# Substitutions in a minibinder against a DUF2383 domain

A mostly helical surface that mixes hydrophobic and charged side chains poses a chemical problem: a binder must cover the nonpolar groups without stranding nearby charges away from water. The target here was such a surface, on a DUF2383 domain-containing protein from a Planctomycetales bacterium, and the binder was a 63-residue minibinder.

Target sequence: MDQNLPAALLRRIEELVDASYSGRDELYAAADQLTQEDHRQICQRLADQLANHATELQQLLLINEQVPVEPLDLYEIAERFFEIAKARDGEFGVLKTAEECEKVVRERLEEVIQEANEGDTHSLLERQRNDVVFGEQVLRSMRIASDGETAKLDE

Starting binder: VDAEELGGNSFFIRVYKAVEDLAAELIEAAENPGDLSEEEKEEDRKLLERLEDLMEYIPEVAQ

The two are predicted to dock like this:
């Protein structure tokens, strides 16, 4: 892993750690609002993936002599946020909101990638971005399938 | 509430904005109740109260 990264990039990486932990809490909260077991498990796995991303970034920060980021426990706020999404639009709303959360993480990763020079750090961030892109696509597919279930409920 | 009050954290900013937008939508709906049943009005009122509580809580956690 790269050492002696620029201070500006290290600050951005600290922000990504926060974003990744926040996304973890959001995806766990989404899972709690879903009833189909496959959907719950997928959201839990996506949350675990974001937790792993945060761990990888924390290791990079440690190698660069930075203090580890202390994550806030955002699960209570995330839970209330997803309960509201469920109340408004059902499980379609939960999945749509979860998809948007992944999009935010992806956009933050893309911003930081533009600031990273080619090397091991750039490659790490690209892989994390690709993971999030795939997660976003999976959630989109689940949301689209949920829309078909909504048509059934109109009966 | 602005980004500085939310500590510049993207989660707090994004969630606060989403909650604020929904609260504004419910307030507008209350001014134009139209065909809403008494049950729907009560559910909207309860939801608005929860949104306002959350709008107070998020800045407290962000500090």
């Amino acid at each position: 892993m790269d050492q002696n990264l620029p201070a500006a990039l290290l600050r951005r990486i600290e922000e990504l750690v926060d974003a990744s932990y926040s996304g973890r809490d959001e995806l766990y909260a989404a899972a709690d609002q879903l009833t189909q077991e496959d959907h719950r498990q997928i959201c839990q796995r996506l949350a675990d993936q974001l937790a792993n991303h945060a761990t990888e970034l924390q290791q990079l920060l440690l190698i660069n002599e930075q203090v580890p980021v202390e994550p806030l426990d955002l699960y209570e706020i995330a839970e209330r946020f997803f309960e509201i999404a469920k109340a408004r639009d059902g499980e379609f709303g939960v999945l749509k909101t979860a998809e948007e959360c992944e999009k935010v993480v992806r956009e933050r990763l893309e911003e930081v990638i533009q600031e990273a020079n080619e090397g091991d750090t750039h490659s790490l961030l690209e892989r994390q971005r690709n993971d999030v892109v795939f997660g976003e696509q999976v959630l989109r597919s689940m949301r689209i399938a949920s829309d078909g279930e909504t048509a059934k409920l109109d009966e | 509430v602005d980004a500085e009050e939310l500590g510049g954290n993207s989660f707090f900013i994004r969630v606060y904005k989403a909650v604020e937008d929904l609260a504004a939508e419910l307030i507008e709906a209350a001014e134009n109740p139209g065909d809403l049943s008494e049950e729907e009005k009560e559910e909207d009122r309860k939801l608005l109260e929860r949104l306002e509580d959350l709008m107070e809580y998020i800045p407290e956690v962000a500090q």

All structures were computed, and the effect of each substitution was inferred from predictions rather than measured. Each variant was built on and compared with the incumbent, the best design up to that point. Substitutions always refer to the binder.

## R14I

R14, in the binder's first helix, formed a salt bridge with target E26 and lay against V104. The predicted grip of the R14I variant loosened sharply, and it was discarded. No reliable pose emerged. Isoleucine is short and uncharged, so it probably left E26 without a partner.

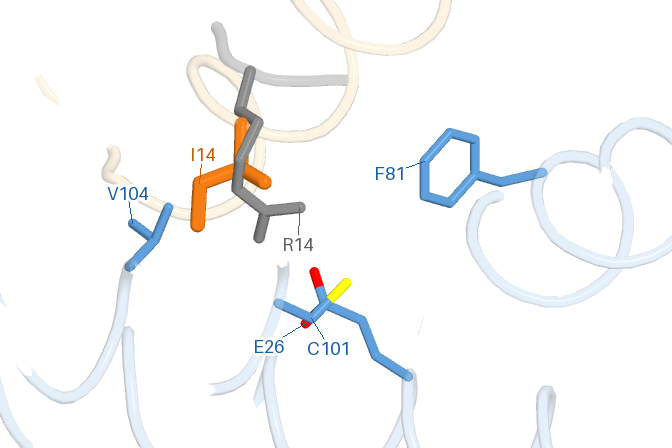
R14I near target E26, F81, C101 and V104, with the old side chain gray, the new one orange and target residues blue. Here and below, any dashes link polar atoms that lie close in one sampled model; the text goes by what most predictions agree on, which may be fewer bonds.

## S10D + R50Y + L54R

Binder S10 hydrogen-bonded to target R108. In the second helix, R50 paired with target E83, and L54 touched I77 and R80. Following these substitutions, the complex showed greatly impaired predicted binding, and the incumbent stayed. The binder could not be placed with confidence. An arginine beside target R80 might have been repelled, but no substitution was isolated.

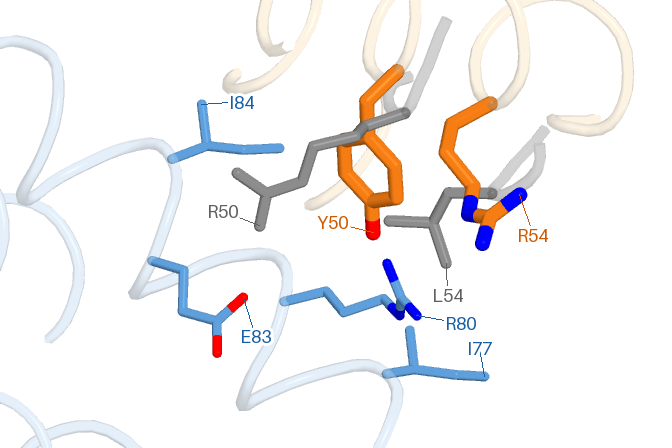
R50Y and L54R near target I77, R80, E83 and I84.

## R50M

Binder R50 formed a salt bridge with target E83. Edited by R50M, the binder was expected to bind more strongly, and it became the incumbent. M50 rested against target E83, I84 and A87, suggesting that a flexible nonpolar chain suited this patch better than a charge. Binder D53 gained a salt bridge with target R80, and F12 reached I77. Binder L54 picked up target I84 as L47 and L51 lost it.

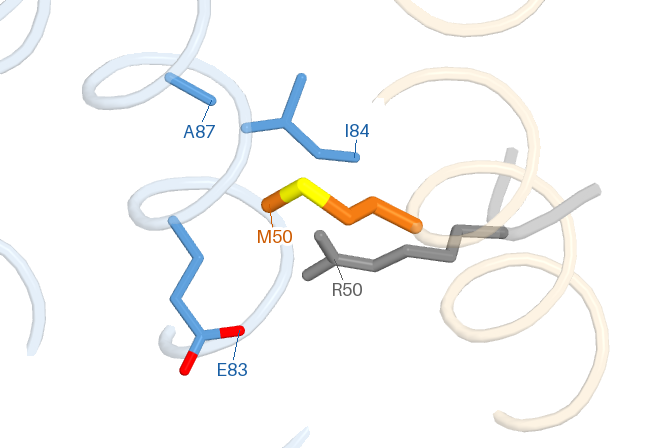
R50M beside target E83, I84 and A87.

## F11R

Binder F11, in the first helix, contacted target E26, L74, I77, A78 and F81. The modelled grip of the F11R variant loosened, so F11 was kept. The pose shifted, with R11 forming a salt bridge to target D18 and a hydrogen bond to the L72 backbone. These apparently failed to repay the lost hydrophobic contacts with I77, A78 and F81. The shift also brought binder R14 close to the like charge of target R108.

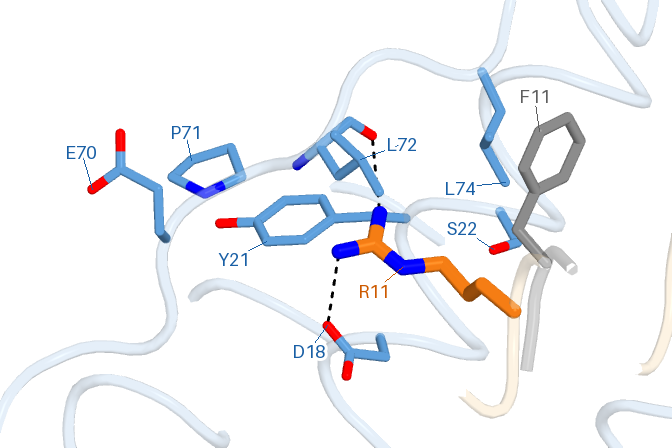
F11R near target D18, S22, L72 and L74, with the old binder laid onto the new pose.

## R14K

In the incumbent, R14 paired with target E26, hydrogen-bonded to the T97 backbone and touched C101. Following R14K, predicted binding was impaired, and arginine stayed. Lysine kept the E26 and C101 contacts but lost the backbone bond, while the bridge from binder D53 to target R80 also disappeared. Charge alone seemed insufficient, perhaps because arginine reaches farther and offers more hydrogen-bond donors.

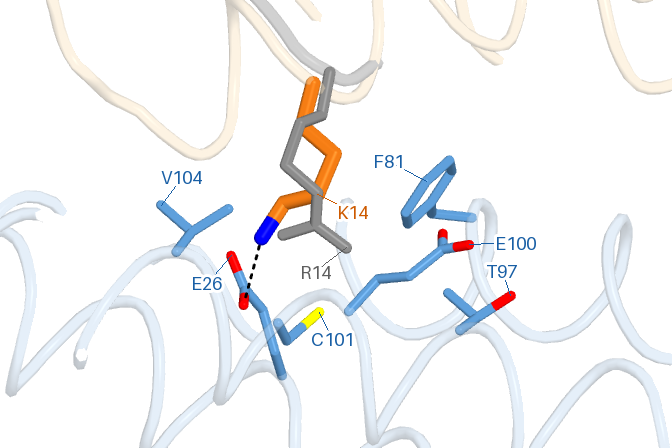
R14K near target E26, T97, C101 and V104.

## M50F

Binder M50 lay across target E83, I84 and A87. With M50F, the binder was predicted to bind far less strongly, and methionine was retained. No dependable pose was found. Both residues are nonpolar, so the rigid ring may have been too bulky where a slender chain could adapt.

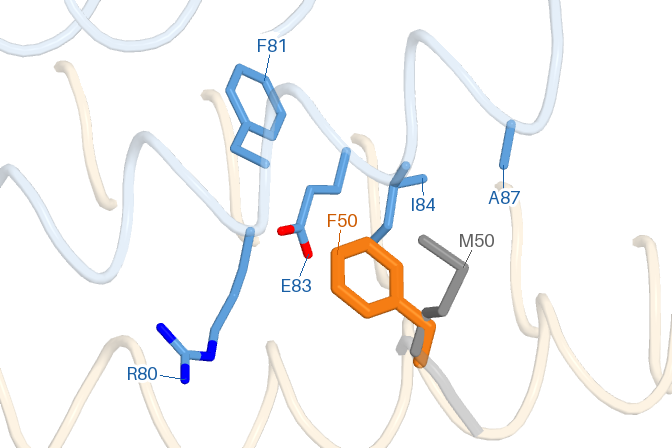
M50F near target E83, I84 and A87, with the variant laid onto the earlier design's pose.

## R14V

Binder R14 still engaged target E26, T97 and C101. The computed grip of the R14V variant loosened greatly, and it was set aside. Valine touched target F81 and V104 but made neither the salt bridge nor the backbone bond, and binder Y57 lost a hydrogen bond to target R80. Nonpolar contact seemed a poor replacement for pairing with E26.

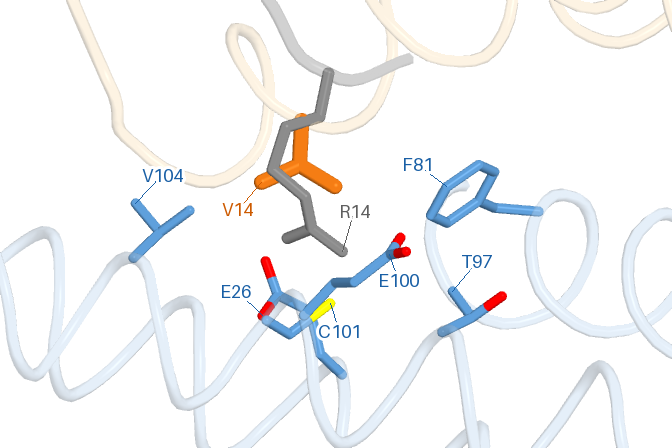
R14V near target E26, F81 and V104.

## D44N

D44, in the binder's second helix, had no persistent contact with the target. Following D44N, the complex showed improved predicted binding, and this variant became the incumbent. N44 made no lasting contact either. Elsewhere, binder F11 gained target S22, V19 gained F81 and L47 regained I84, while other contacts, including F11 with F81, were lost. Removing a negative charge may have acted indirectly, but the contacts did not explain the gain.

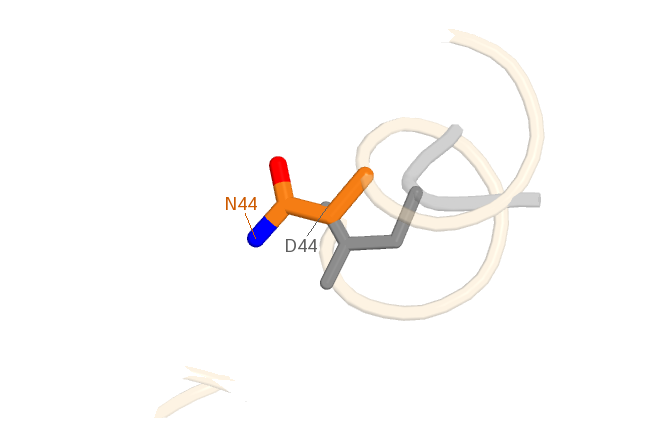
D44N, with no target residue close enough to be drawn.

## R14Q

Binder R14 now paired with target E26 and rested on V104. Edited by R14Q, the binder was expected to bind much less strongly, and the incumbent stood. Glutamine kept V104 but lost the salt bridge, and binder V19 and L47 lost target F81 and I84, respectively. A neutral polar group apparently could not replace the charge.

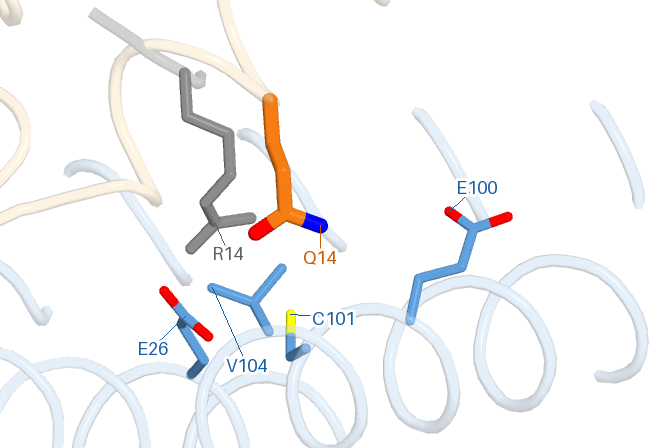
R14Q near target E26, C101 and V104.

## R14K + L22D + I58V

Binder R14 contacted target E26 and V104, L22 in the same helix touched R88, and I58 in the second helix touched I77. The predicted grip of this variant loosened severely, and none of the substitutions was kept. Its placement was uncertain. R14K had already been unfavorable alone, and the other two may have thinned the nonpolar contact, but their shares could not be separated.

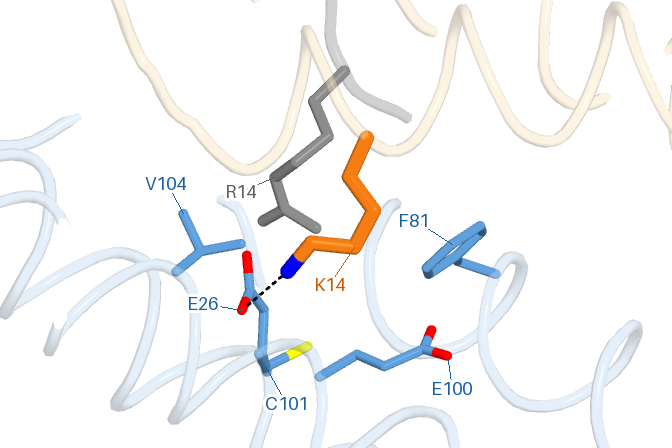
R14K near target E26, F81, C101 and V104.

## L51T

L51, in the binder's second helix, was again in contact with target I84. Following L51T, modelled binding improved, and the variant became the incumbent. Threonine only grazed I84, so added contact did not explain the result. A smaller residue may have eased crowding between binder and target.

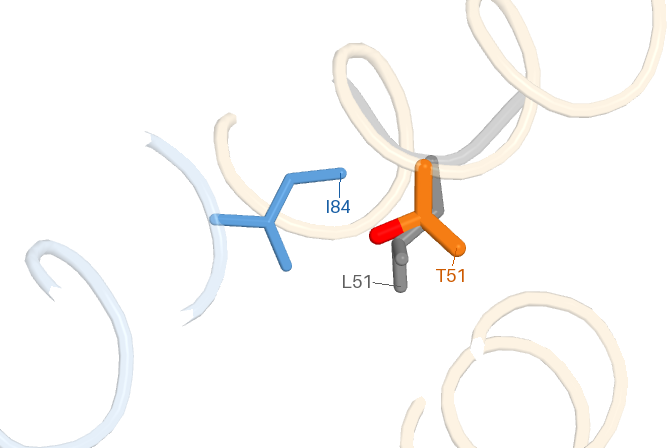
L51T beside target I84.

## F11V + V19L + L54Q

Binder F11 touched target S22, E26, L74, I77 and A78. V19 touched F81, and L54 spanned I77, R80, F81 and I84. With all three substituted, the binder was predicted to bind far less strongly, and the variant was dropped. L19 added target I84, but V11 kept only L74 and Q54 only R80. Lost hydrophobic coverage at positions 11 and 54 was a likely cause, though neither substitution was tested alone.

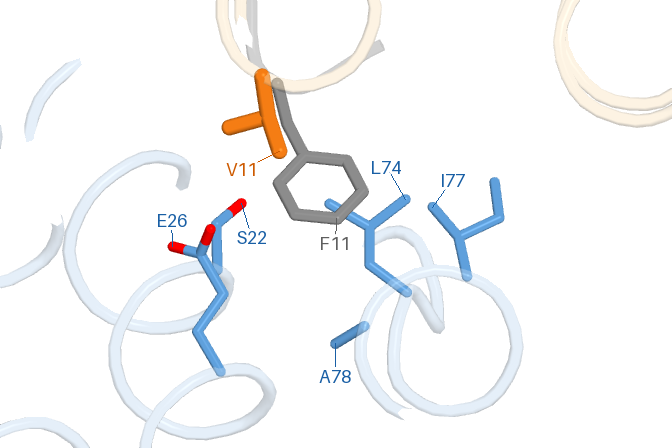
F11V near target S22, E26, L74, I77 and A78.

## F12Q + R14T + L47K

Binder F12 lay against target L72, L74 and I77, R14 against E26 and V104, and L47 against I84 and R88. The expected grip of this variant loosened drastically, leaving the incumbent in place. No credible pose was obtained. Making two hydrophobic residues polar, removing the partner of E26 and placing lysine near target R88 could each have contributed.

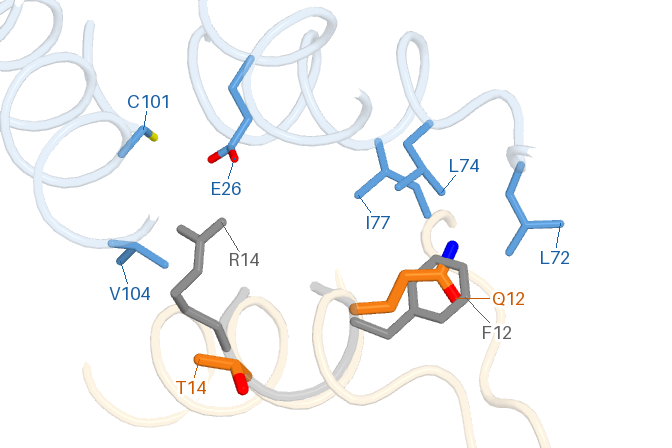
F12Q and R14T near target E26, L74, I77 and V104, with the variant laid onto the earlier design's pose.

## A18S + T51A + P59V

Binder A18 touched target F81, T51 brushed I84, and P59 had no stable target contact. Following these substitutions, the complex showed improved predicted binding, and all three were carried forward. Contacts at these positions were essentially unchanged, and binder F12 lost target L72, so the interface offered no clear explanation. Replacing proline and threonine might have favored the second helix, but no single substitution could be credited.

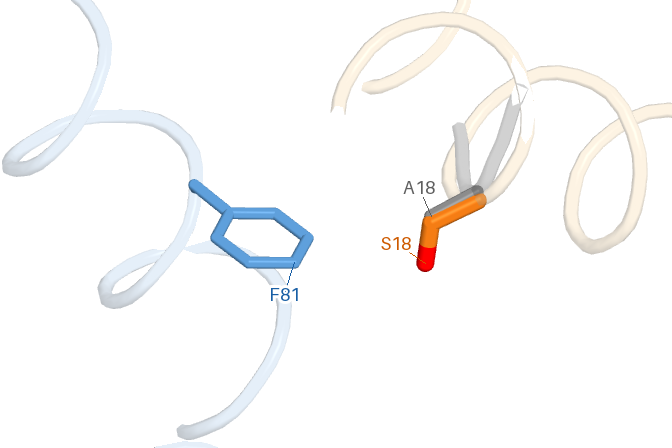
A18S beside target F81.

## V15L + S18F + L54A

Binder V15 and S18 both touched target F81, while L54 contacted I77, R80, F81 and I84. Edited in this way, the binder was expected to bind much less strongly, and the incumbent remained. L15 added target I77 and F18 stayed on F81, but A54 only skimmed I84, and binder V19 lost F81. A gap at position 54, crowding around F81, or both may have been responsible.

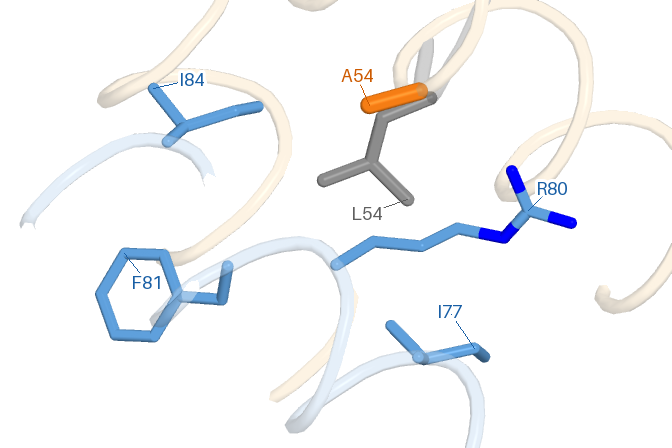
L54A near target I77, R80, F81 and I84.

## V15I

V15, in the binder's first helix, rested on target F81. The predicted grip of the V15I variant neither tightened nor loosened appreciably, and valine was kept. Isoleucine made the same contact, suggesting that its extra carbon was tolerated but added little.

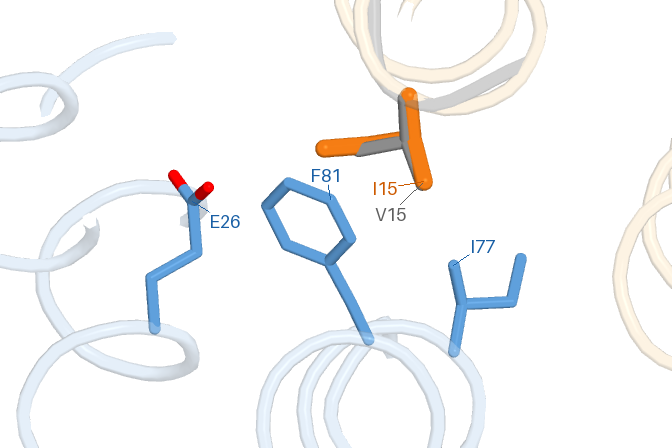
V15I near target E26, I77 and F81.

## The final design

The best design carried A18S + D44N + R50M + L51A + P59V. Its interface was modelled with confidence, and its predicted binding was far better than that of the starting binder.

Final binder: VDAEELGGNSFFIRVYKSVEDLAAELIEAAENPGDLSEEEKEENRKLLEMAEDLMEYIVEVAQ

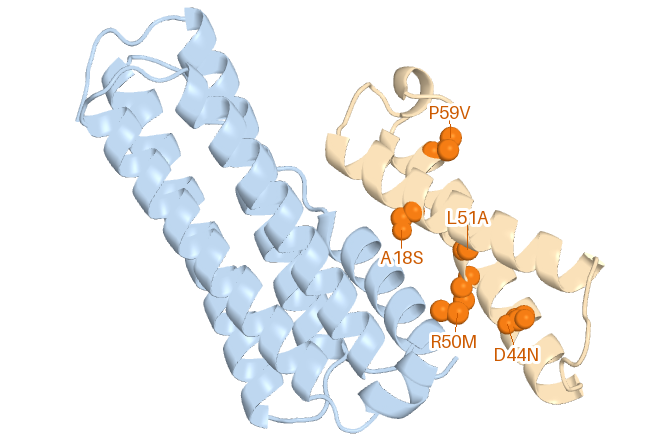
The final complex, with the target pale blue, the binder pale orange and side chains that differ from the start shown as orange spheres.

## What the target favored

The predictions favored nonpolar coverage of target L74, I77, F81 and I84. Binder F11 and F12 covered L74 and I77, V15 and V19 met F81, and L47 and L54 met I84, with L54, Y57 and I58 also contacting I77. Every variant that shrank F11, F12 or L54 or made them polar fared worse, although only F11R was tested alone.

Among the charged contacts, the predictions favored arginine at binder position 14, paired with target E26. Lysine was worse, and isoleucine, valine and glutamine were far worse. Binder E25 also paired with target R88, but was never varied. At position 50, flexible methionine was preferred to both the arginine salt bridge and a phenylalanine ring.

Position 51 favored a residue smaller than leucine, position 15 accepted valine or isoleucine, and position 44 favored asparagine over aspartate for unclear reasons. Overall, the predictions argued against replacing R14, putting a charge at position 11, adding aromatic bulk at position 50 or thinning the hydrophobic center of the interface.